Q: What is the target, and where does the binder sit on it?

A: It is a DUF306 domain-containing protein from Nonlabens, possibly just one domain of it. The binder, a nanobody, is modelled against a helix and a neighbouring stretch of strand and loop. All structures and outcomes here are computed, and none has been confirmed by experiment.

Q: The target sequence is: MKTFVSIFLVGFLLISLNSCDETRQVLNTGSRVELNGSYNVTQLNGTTVNNNQTINFNGLGKTVSGNAGCNTYNASFTIETYQLTIGDVALTRKSCPDMKAENDFLAALDKVTSYQKTDGTLNLLDANNNIVIKAAAAN

The starting nanobody is: QVQLVETGGGLVQPGGSLRLSCTASGFTGRLRLTTWYRQAPGKQRELVAVINSSESYINYTDSVRGRFTISRDNTKNMVYLQMNSLKPEDTAVYYCNVPSSNSWGQGTQVTVSS

This is the structural model for those sequences.
Amino acid sequence: MKTFVSIFLVGFLLISLNSCDETRQVLNTGSRVELNGSYNVTQLNGTTVNNNQTINFNGLGKTVSGNAGCNTYNASFTIETYQLTIGDVALTRKSCPDMKAENDFLAALDKVTSYQKTDGTLNLLDANNNIVIKAAAAN
Amino acid sequence: QVQLVETGGGLVQPGGSLRLSCTASGFTGRLRLTTWYRQAPGKQRELVAVINSSESYINYTDSVRGRFTISRDNTKNMVYLQMNSLKPEDTAVYYCNVPSSNSWGQGTQVTVSS
């Protein structure tokens, strides 16, 4: 193979070797950006919900935002290891008929102290390691 | 362990006012989201009002909107519920809850009767 293809092959092999190592990241940037992406909430405290509630993590900006069921929300977050701290949540002030669904989501979010990610599923956990929010990746 | 104490309940005539307080002790951080609930005899506990730490989010159930005001004093780790124009339907035990610490108070009785 020509020298030019050998350069691409080495670059491809490094990328391929990192495919098994995708969770580690060569630059440790992956561990610094451990939460990023959009998620649709599917369960609150073990109960299946369909309330149009979303969680969008901006891993670089350290912000979380989404729809709480009626109002949109945003907060800061920090991660140390797998300990997730969500800051005070700011919301829009729409008057909404379903205050309970929104409050249940905000209460669950306020309990969150850690997270787990598996195959397109995000679990947010409380201090007792109970899953308080389960969410599916929105792609 | 965080302990919450509700105070300020009592017996009042219709149209009267009461101010409830929720005081936190044993708390190692600031109070975050705080919610007032109430439970009348034989009924399920219902949401009354909610406030977040920055006061950027304040909400009420429809039956108390315009009559009740939730507020907080972060320097004292206290949350208040000012209840005006009280009605017999407001008779209940009132509880405060802080979800981030999974804490509830023991409640304070409010009775609105002539």

With each chain numbered sequentially, how do they meet?

A: The binder's CDR1 and CDR3 lie against the target helix around L106 to K111. CDR2 follows the target loop from D88 to L91 and, along with framework residues, reaches target M99 to N103. This nanobody is the initial working design, and each variant is compared with the working design at that point.

Q: Assess whether L33G with S100A damages predicted binding.

A: It does; predicted binding suffers badly. Binder L33, in CDR1, packs against target L106 and D110, while binder S100, in CDR3, rests on D110 and hydrogen-bonds to it through its backbone. The variant has no reliable pose. Glycine removes a hydrophobic side chain, a plausible cost, but the two edits cannot be separated.

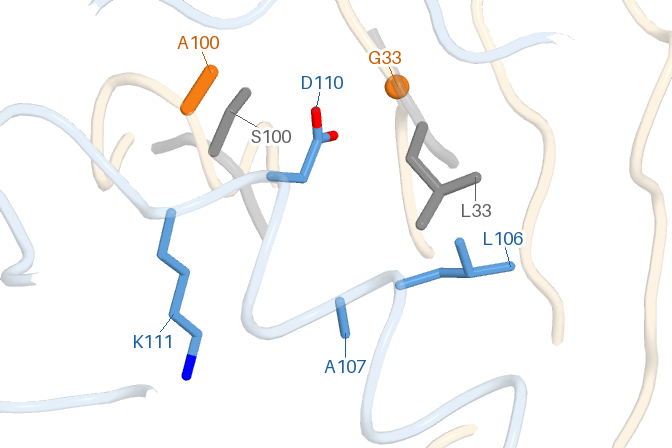
L33G and S100A near target L106, A107, D110 and K111, with old side chains gray, new ones orange and target residues blue. Each close-up shows one of several predicted models, with close polar atoms joined by dashes; the text goes by what most predictions agree on, which may be fewer bonds.

Q: Does R32Q bring about stronger predicted binding than the working design's?

A: No, predicted binding weakens. In CDR1, arginine forms a salt bridge with target D110, packs against it and hydrogen-bonds to the backbone of target I86. Glutamine only grazes D110, probably because it is shorter and has no charge to pair with the aspartate.

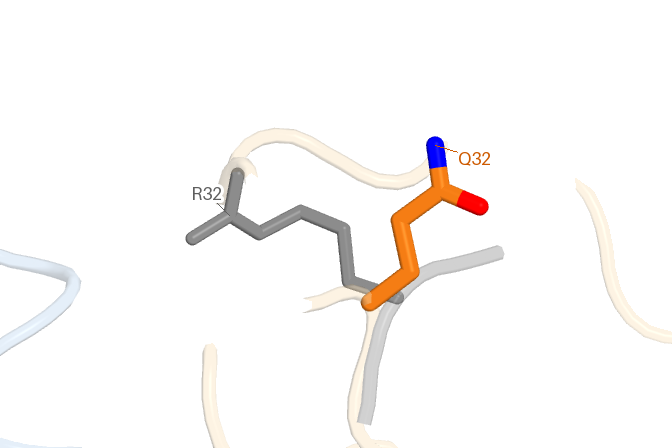
R32Q, with the old binder laid onto the new pose and no target residue close enough to draw.

Q: True or false: the variant with L33W and S54P is predicted to bind less tightly than the working design.

A: True, far less tightly. Binder L33 sits on the target helix, and S54 in CDR2 hydrogen-bonds to target D88 through both side chain and backbone. No dependable pose remains. Tryptophan may crowd the helix, and proline cannot donate hydrogen bonds, so either edit could be responsible.

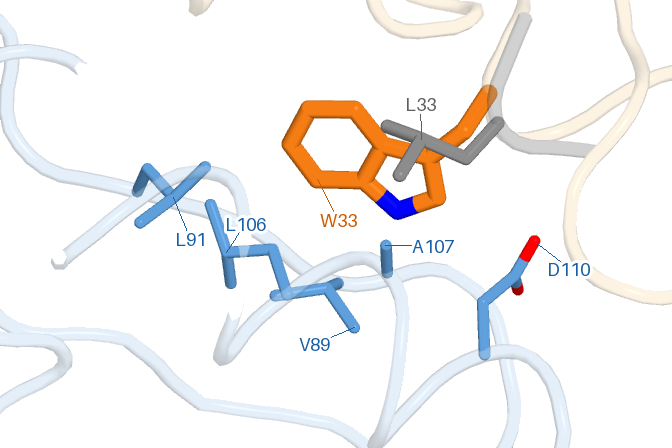
L33W near target V89, L91, L106, A107 and D110.

Q: Does N59F compromise predicted binding?

A: Yes, it does. At the end of CDR2, asparagine packs on target M99, and phenylalanine touches both M99 and N103. Binder S56 gains a hydrogen bond to the target's V89 backbone, and binder Y57 gains one to N103. However, framework Y37 loses its bond to N103 and framework L47 comes off M99, suggesting that the ring displaces useful neighbours.

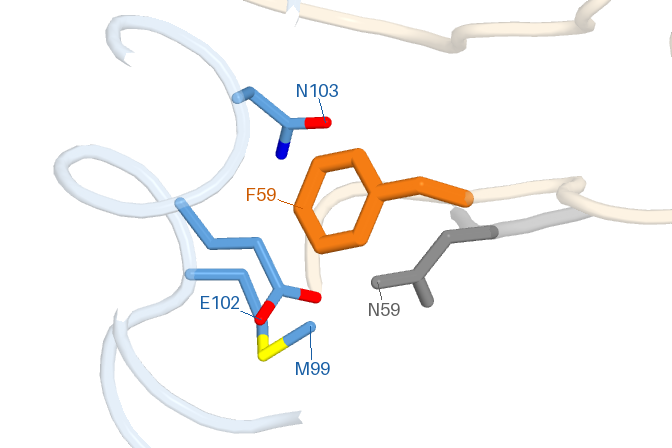
N59F beside target M99, E102 and N103.

Q: How does the variant with N52I and P99W compare with the working design in predicted affinity?

A: It falls far short. Binder N52, in CDR2, hydrogen-bonds to the backbone of target V89, and binder P99, in CDR3, packs on target A107 and K111. The variant cannot be placed with confidence. Isoleucine's side chain cannot make that bond and tryptophan is much bulkier than proline, but their shares of the loss are unknown.

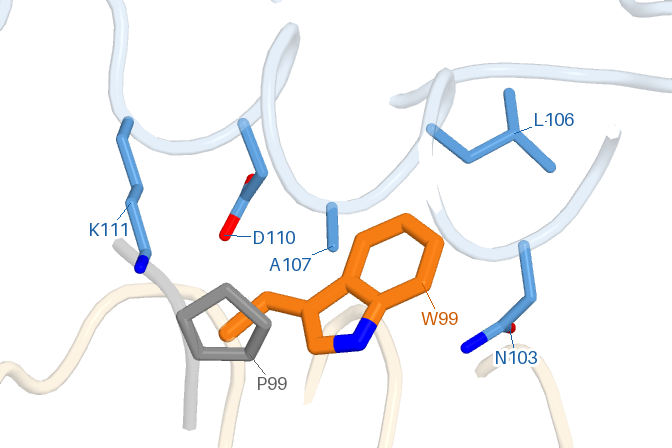
P99W near target N103, L106, A107, D110 and K111.

Q: Assess whether R32V damages predicted binding.

A: It does, severely. Arginine links target D110 to the I86 backbone, whereas the valine variant has no trustworthy pose. A short hydrocarbon offers neither charge nor side-chain hydrogen bonds, which probably suits this acidic patch even less than glutamine does.

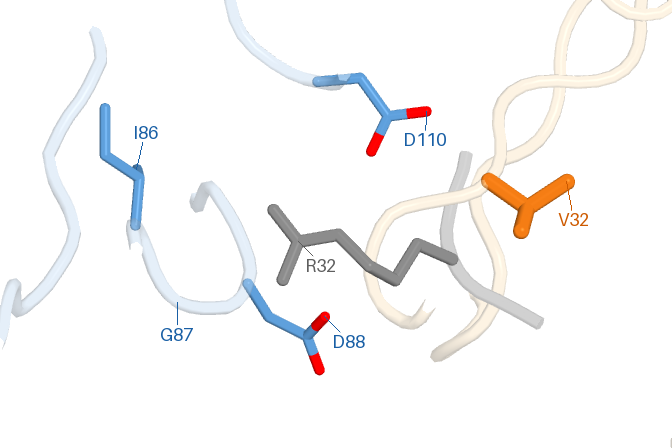
R32V near target I86, G87, D88 and D110.

Q: Does S56D bring about stronger predicted binding?

A: No, predicted binding weakens sharply. This CDR2 serine only brushes target V89, A90, L91 and R93, yet aspartate leaves the complex without a settled pose. The light contacts do not explain so large a loss, though a negative charge may be unwelcome near target D88 and the loop's backbone carbonyls.

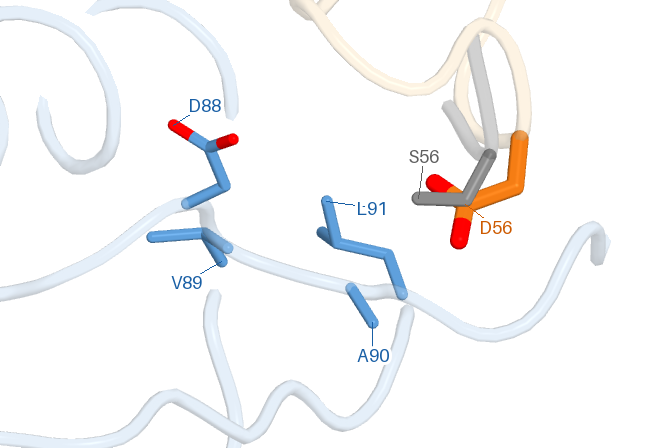
S56D beside target D88, V89, A90 and L91.

Q: True or false: the S53A variant is predicted to bind less tightly than the working design.

A: False; it is predicted to bind more tightly. In CDR2, serine packs on target D88 and hydrogen-bonds to it through its backbone, while alanine hardly touches it. Binder S54 also loses its bonds to D88, but binder R32 gains a salt bridge there. That charge pair may be worth more than the bonds it replaces. S53A joins the working design.

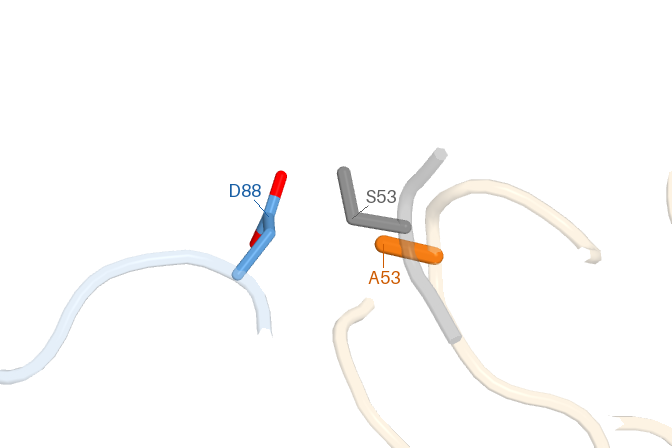
S53A beside target D88.

Q: Does N59I compromise predicted binding?

A: Yes, greatly. Isoleucine packs on target M99 as asparagine does, but binder L47 and V50 lose their contacts with M99, and binder R32 loses a hydrogen bond to the target's G87 backbone. As with phenylalanine, a bulkier hydrophobic residue here seems to disturb the packing around the methionine.

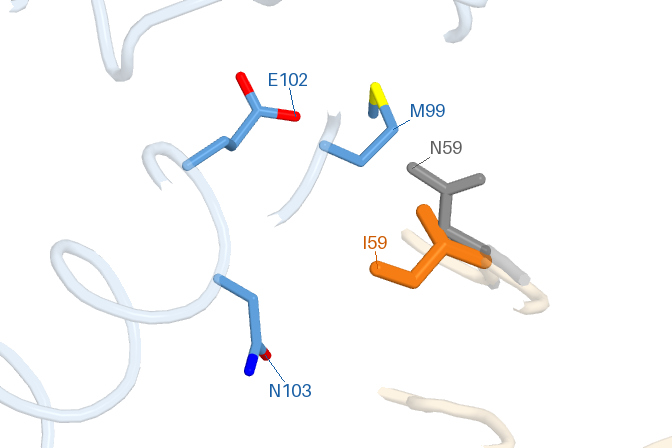
N59I beside target M99, E102 and N103.

Q: How does the R32Y variant compare with the working design in predicted affinity?

A: It falls well short. Arginine now forms salt bridges with target D88 and D110 and hydrogen-bonds to the backbones of I86 and G87. With tyrosine, no credible pose emerges. Its neutral ring and single hydroxyl presumably cannot serve so many acceptors.

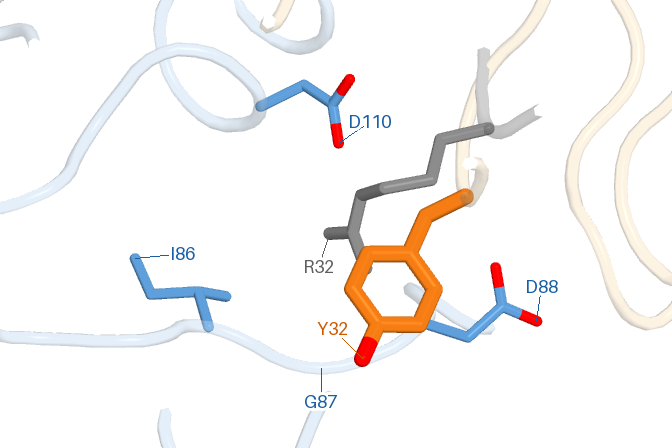
R32Y near target I86, G87, D88 and D110.

Q: Assess whether R32K with P99A damages predicted binding.

A: It does; predicted binding suffers heavily. Binder R32 ties into both target aspartates, binder P99 rests on target A107 and K111, and the variant has no reliable placement. Lysine keeps the charge without arginine's broad fan of hydrogen-bond donors, and alanine gives up proline's rigidity. The pairing leaves open whether lysine alone would serve.

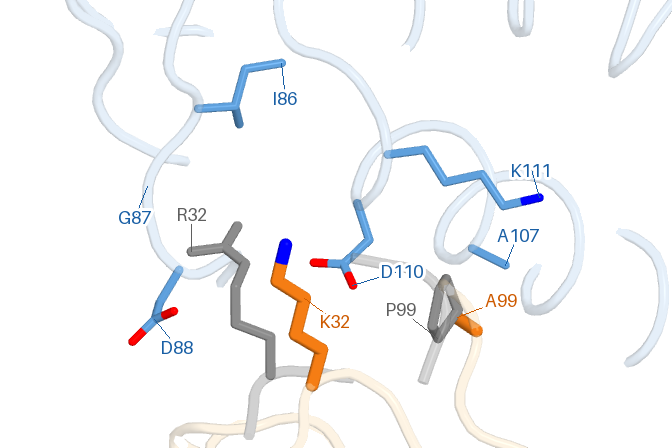
R32K and P99A near target I86, G87, D88, A107, D110 and K111.

Q: Does L33D bring about stronger predicted binding?

A: No, predicted binding is much weaker. In the working design, leucine packs on target L106 and A107, and its backbone hydrogen-bonds to D110. The aspartate variant's pose is uncertain. A carboxylate is probably a poor match for a hydrophobic patch with an acid next door.

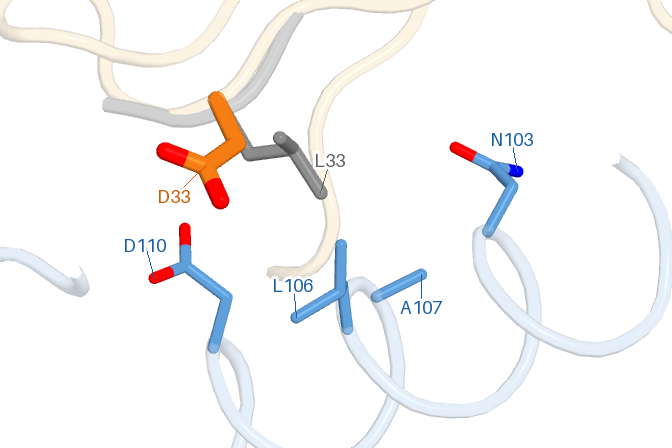
L33D, laid onto the earlier design's pose, near target N103, L106, A107 and D110.

Q: True or false: the variant with S54Q and S56Q is predicted to bind less tightly than the working design.

A: False; it is predicted to bind far more tightly. Both CDR2 serines merely skim the target loop. Q54 hydrogen-bonds to the backbone of target V89, while Q56 packs on A90 and hydrogen-bonds to the backbone of L91, although binder Y57 stops packing on target E102. Longer neutral amides appear to reach backbone groups that the serines miss. Neither edit can take sole credit, and both enter the working design.

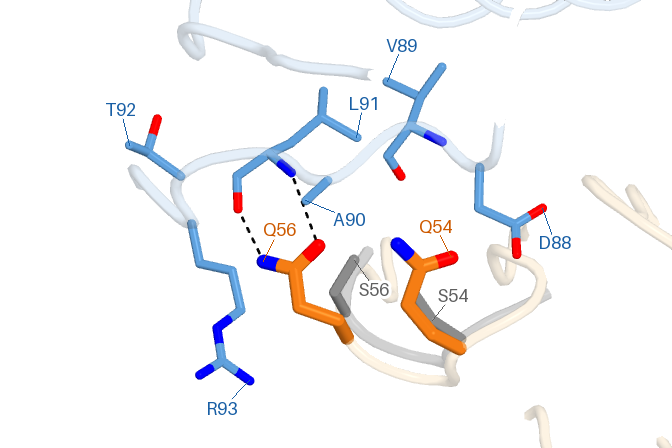
S54Q and S56Q along the target loop from D88 to R93.

Q: Does E55G compromise predicted binding?

A: No, it is a predicted improvement. Neither glutamate nor glycine at this CDR2 position makes a lasting target contact, so the effect looks indirect. Binder A53 and Q54 now pack on target D88, while binder R32 stops packing on D110. Removing a negative charge, or freeing the turn, may let CDR2 settle closer to D88. E55G is carried forward.

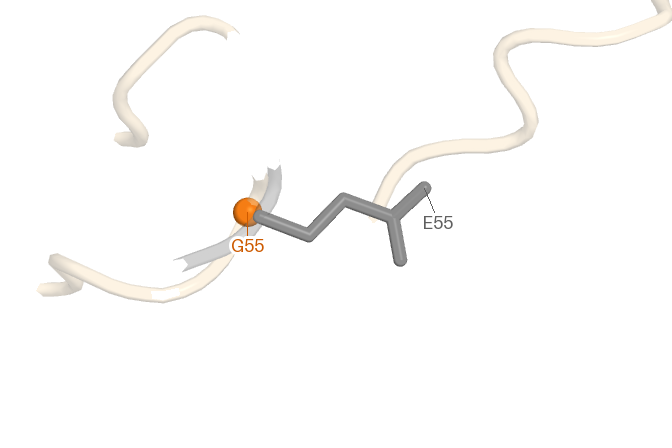
E55G, with no target residue close enough to draw.

Q: How does the S100Y variant compare with the working design in predicted affinity?

A: It falls short. Serine packs on target D110, whereas tyrosine only grazes D110 and K111. Binder L33 gains packing on target A107, and binder P99 on D110. Binder R32 gains a bond to the D110 backbone but loses its bonds to target I86 and G87 and its salt bridge with D88. The ring seems to shift the interface at the arginine's expense.

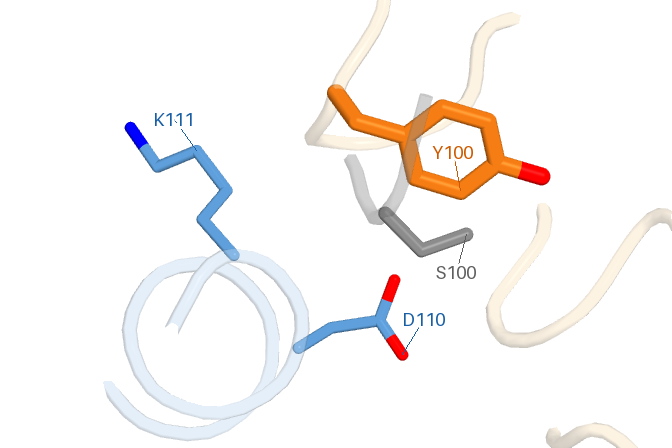
S100Y beside target D110 and K111.

Q: Assess whether S100D damages predicted binding.

A: It does; predicted binding suffers. Serine's packing on target D110 gives way to two negative charges close together. Binder L33 and P99 gain the same contacts as with tyrosine, and R32 again loses target I86, G87 and D88. Repulsion probably contributes, but the shared pattern suggests that a small neutral residue here helps keep the arginine in place.

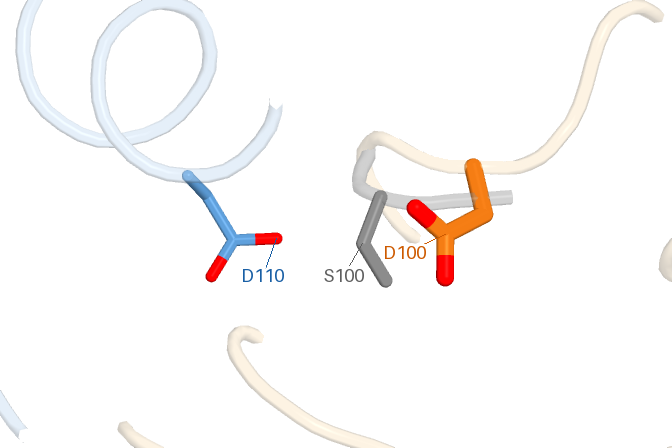
S100D beside target D110, with the old binder laid onto the new pose.

Q: Does P99I bring about stronger predicted binding?

A: No, predicted binding drops steeply. Proline packs on target A107 and K111, while isoleucine makes only glancing contact with D110 and K111, and binder S100 comes off D110. Proline's compact ring probably both fits the helix and holds CDR3 in shape.

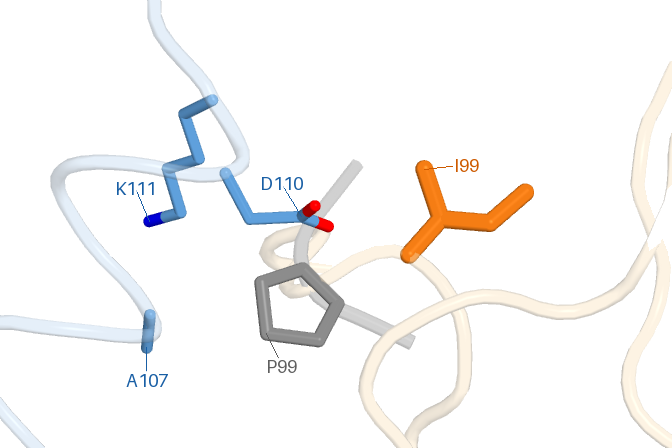
P99I near target A107, D110 and K111.

Q: True or false: the L33P variant is predicted to bind less tightly than the working design.

A: True, much less tightly. Leucine packs on target L106, and the proline variant has no convincing pose. Proline has less reach and no backbone NH, and it may distort CDR1 right beside R32.

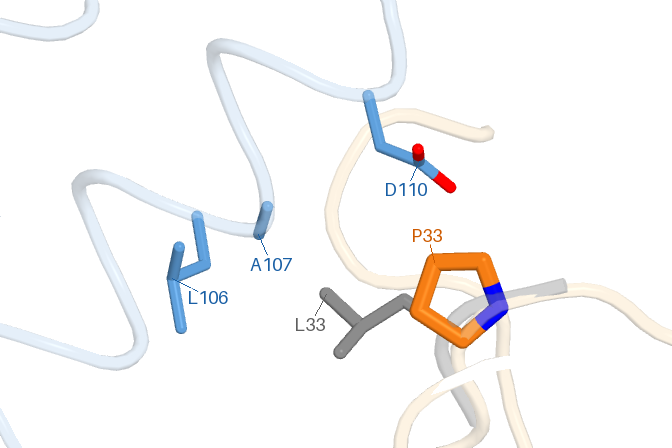
L33P, laid onto the earlier design's pose, near target L106, A107 and D110.

Q: Which design comes out best overall?

A: The one carrying S53A, S54Q, E55G and S56Q, all in CDR2. It is predicted to bind far better than the start, with a confidently modelled interface.

Its sequence is: QVQLVETGGGLVQPGGSLRLSCTASGFTGRLRLTTWYRQAPGKQRELVAVINAQGQYINYTDSVRGRFTISRDNTKNMVYLQMNSLKPEDTAVYYCNVPSSNSWGQGTQVTVSS

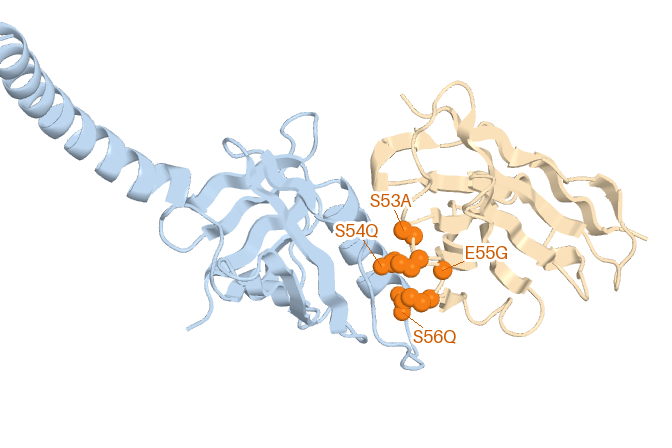
The whole final complex, with the target pale blue, the binder pale orange and side chains that differ from the start as orange spheres.

Q: What does this target want from a binder?

A: The predictions favor arginine at binder position 32, bridging target D88 and D110 and bonding to the I86 and G87 backbones, with binder R30 also pairing with D88. Along the helix they favor leucine at binder 33 against target L106, proline at 99 against A107 and K111, and serine at 100 against D110.

In CDR2 they favor small residues at 53 and 55, and neutral amides along the target loop: binder N52 bonds to the V89 backbone, Q54 packs on D88, and Q56 meets A90, L91 and R93. Binder Y57 packs on target L91 and L106 and bonds to E102. Binder L47, V50 and N59 surround target M99, while binder T35 and Y37 bond to N103, though of these only N59 is tested by an edit.

The predictions argue against acidic residues at binder 33, 55, 56 and 100, bulky hydrophobic ones at 59, 99 and 100, proline at 33, and any edit that pulls R32 away from the target's aspartates and backbone.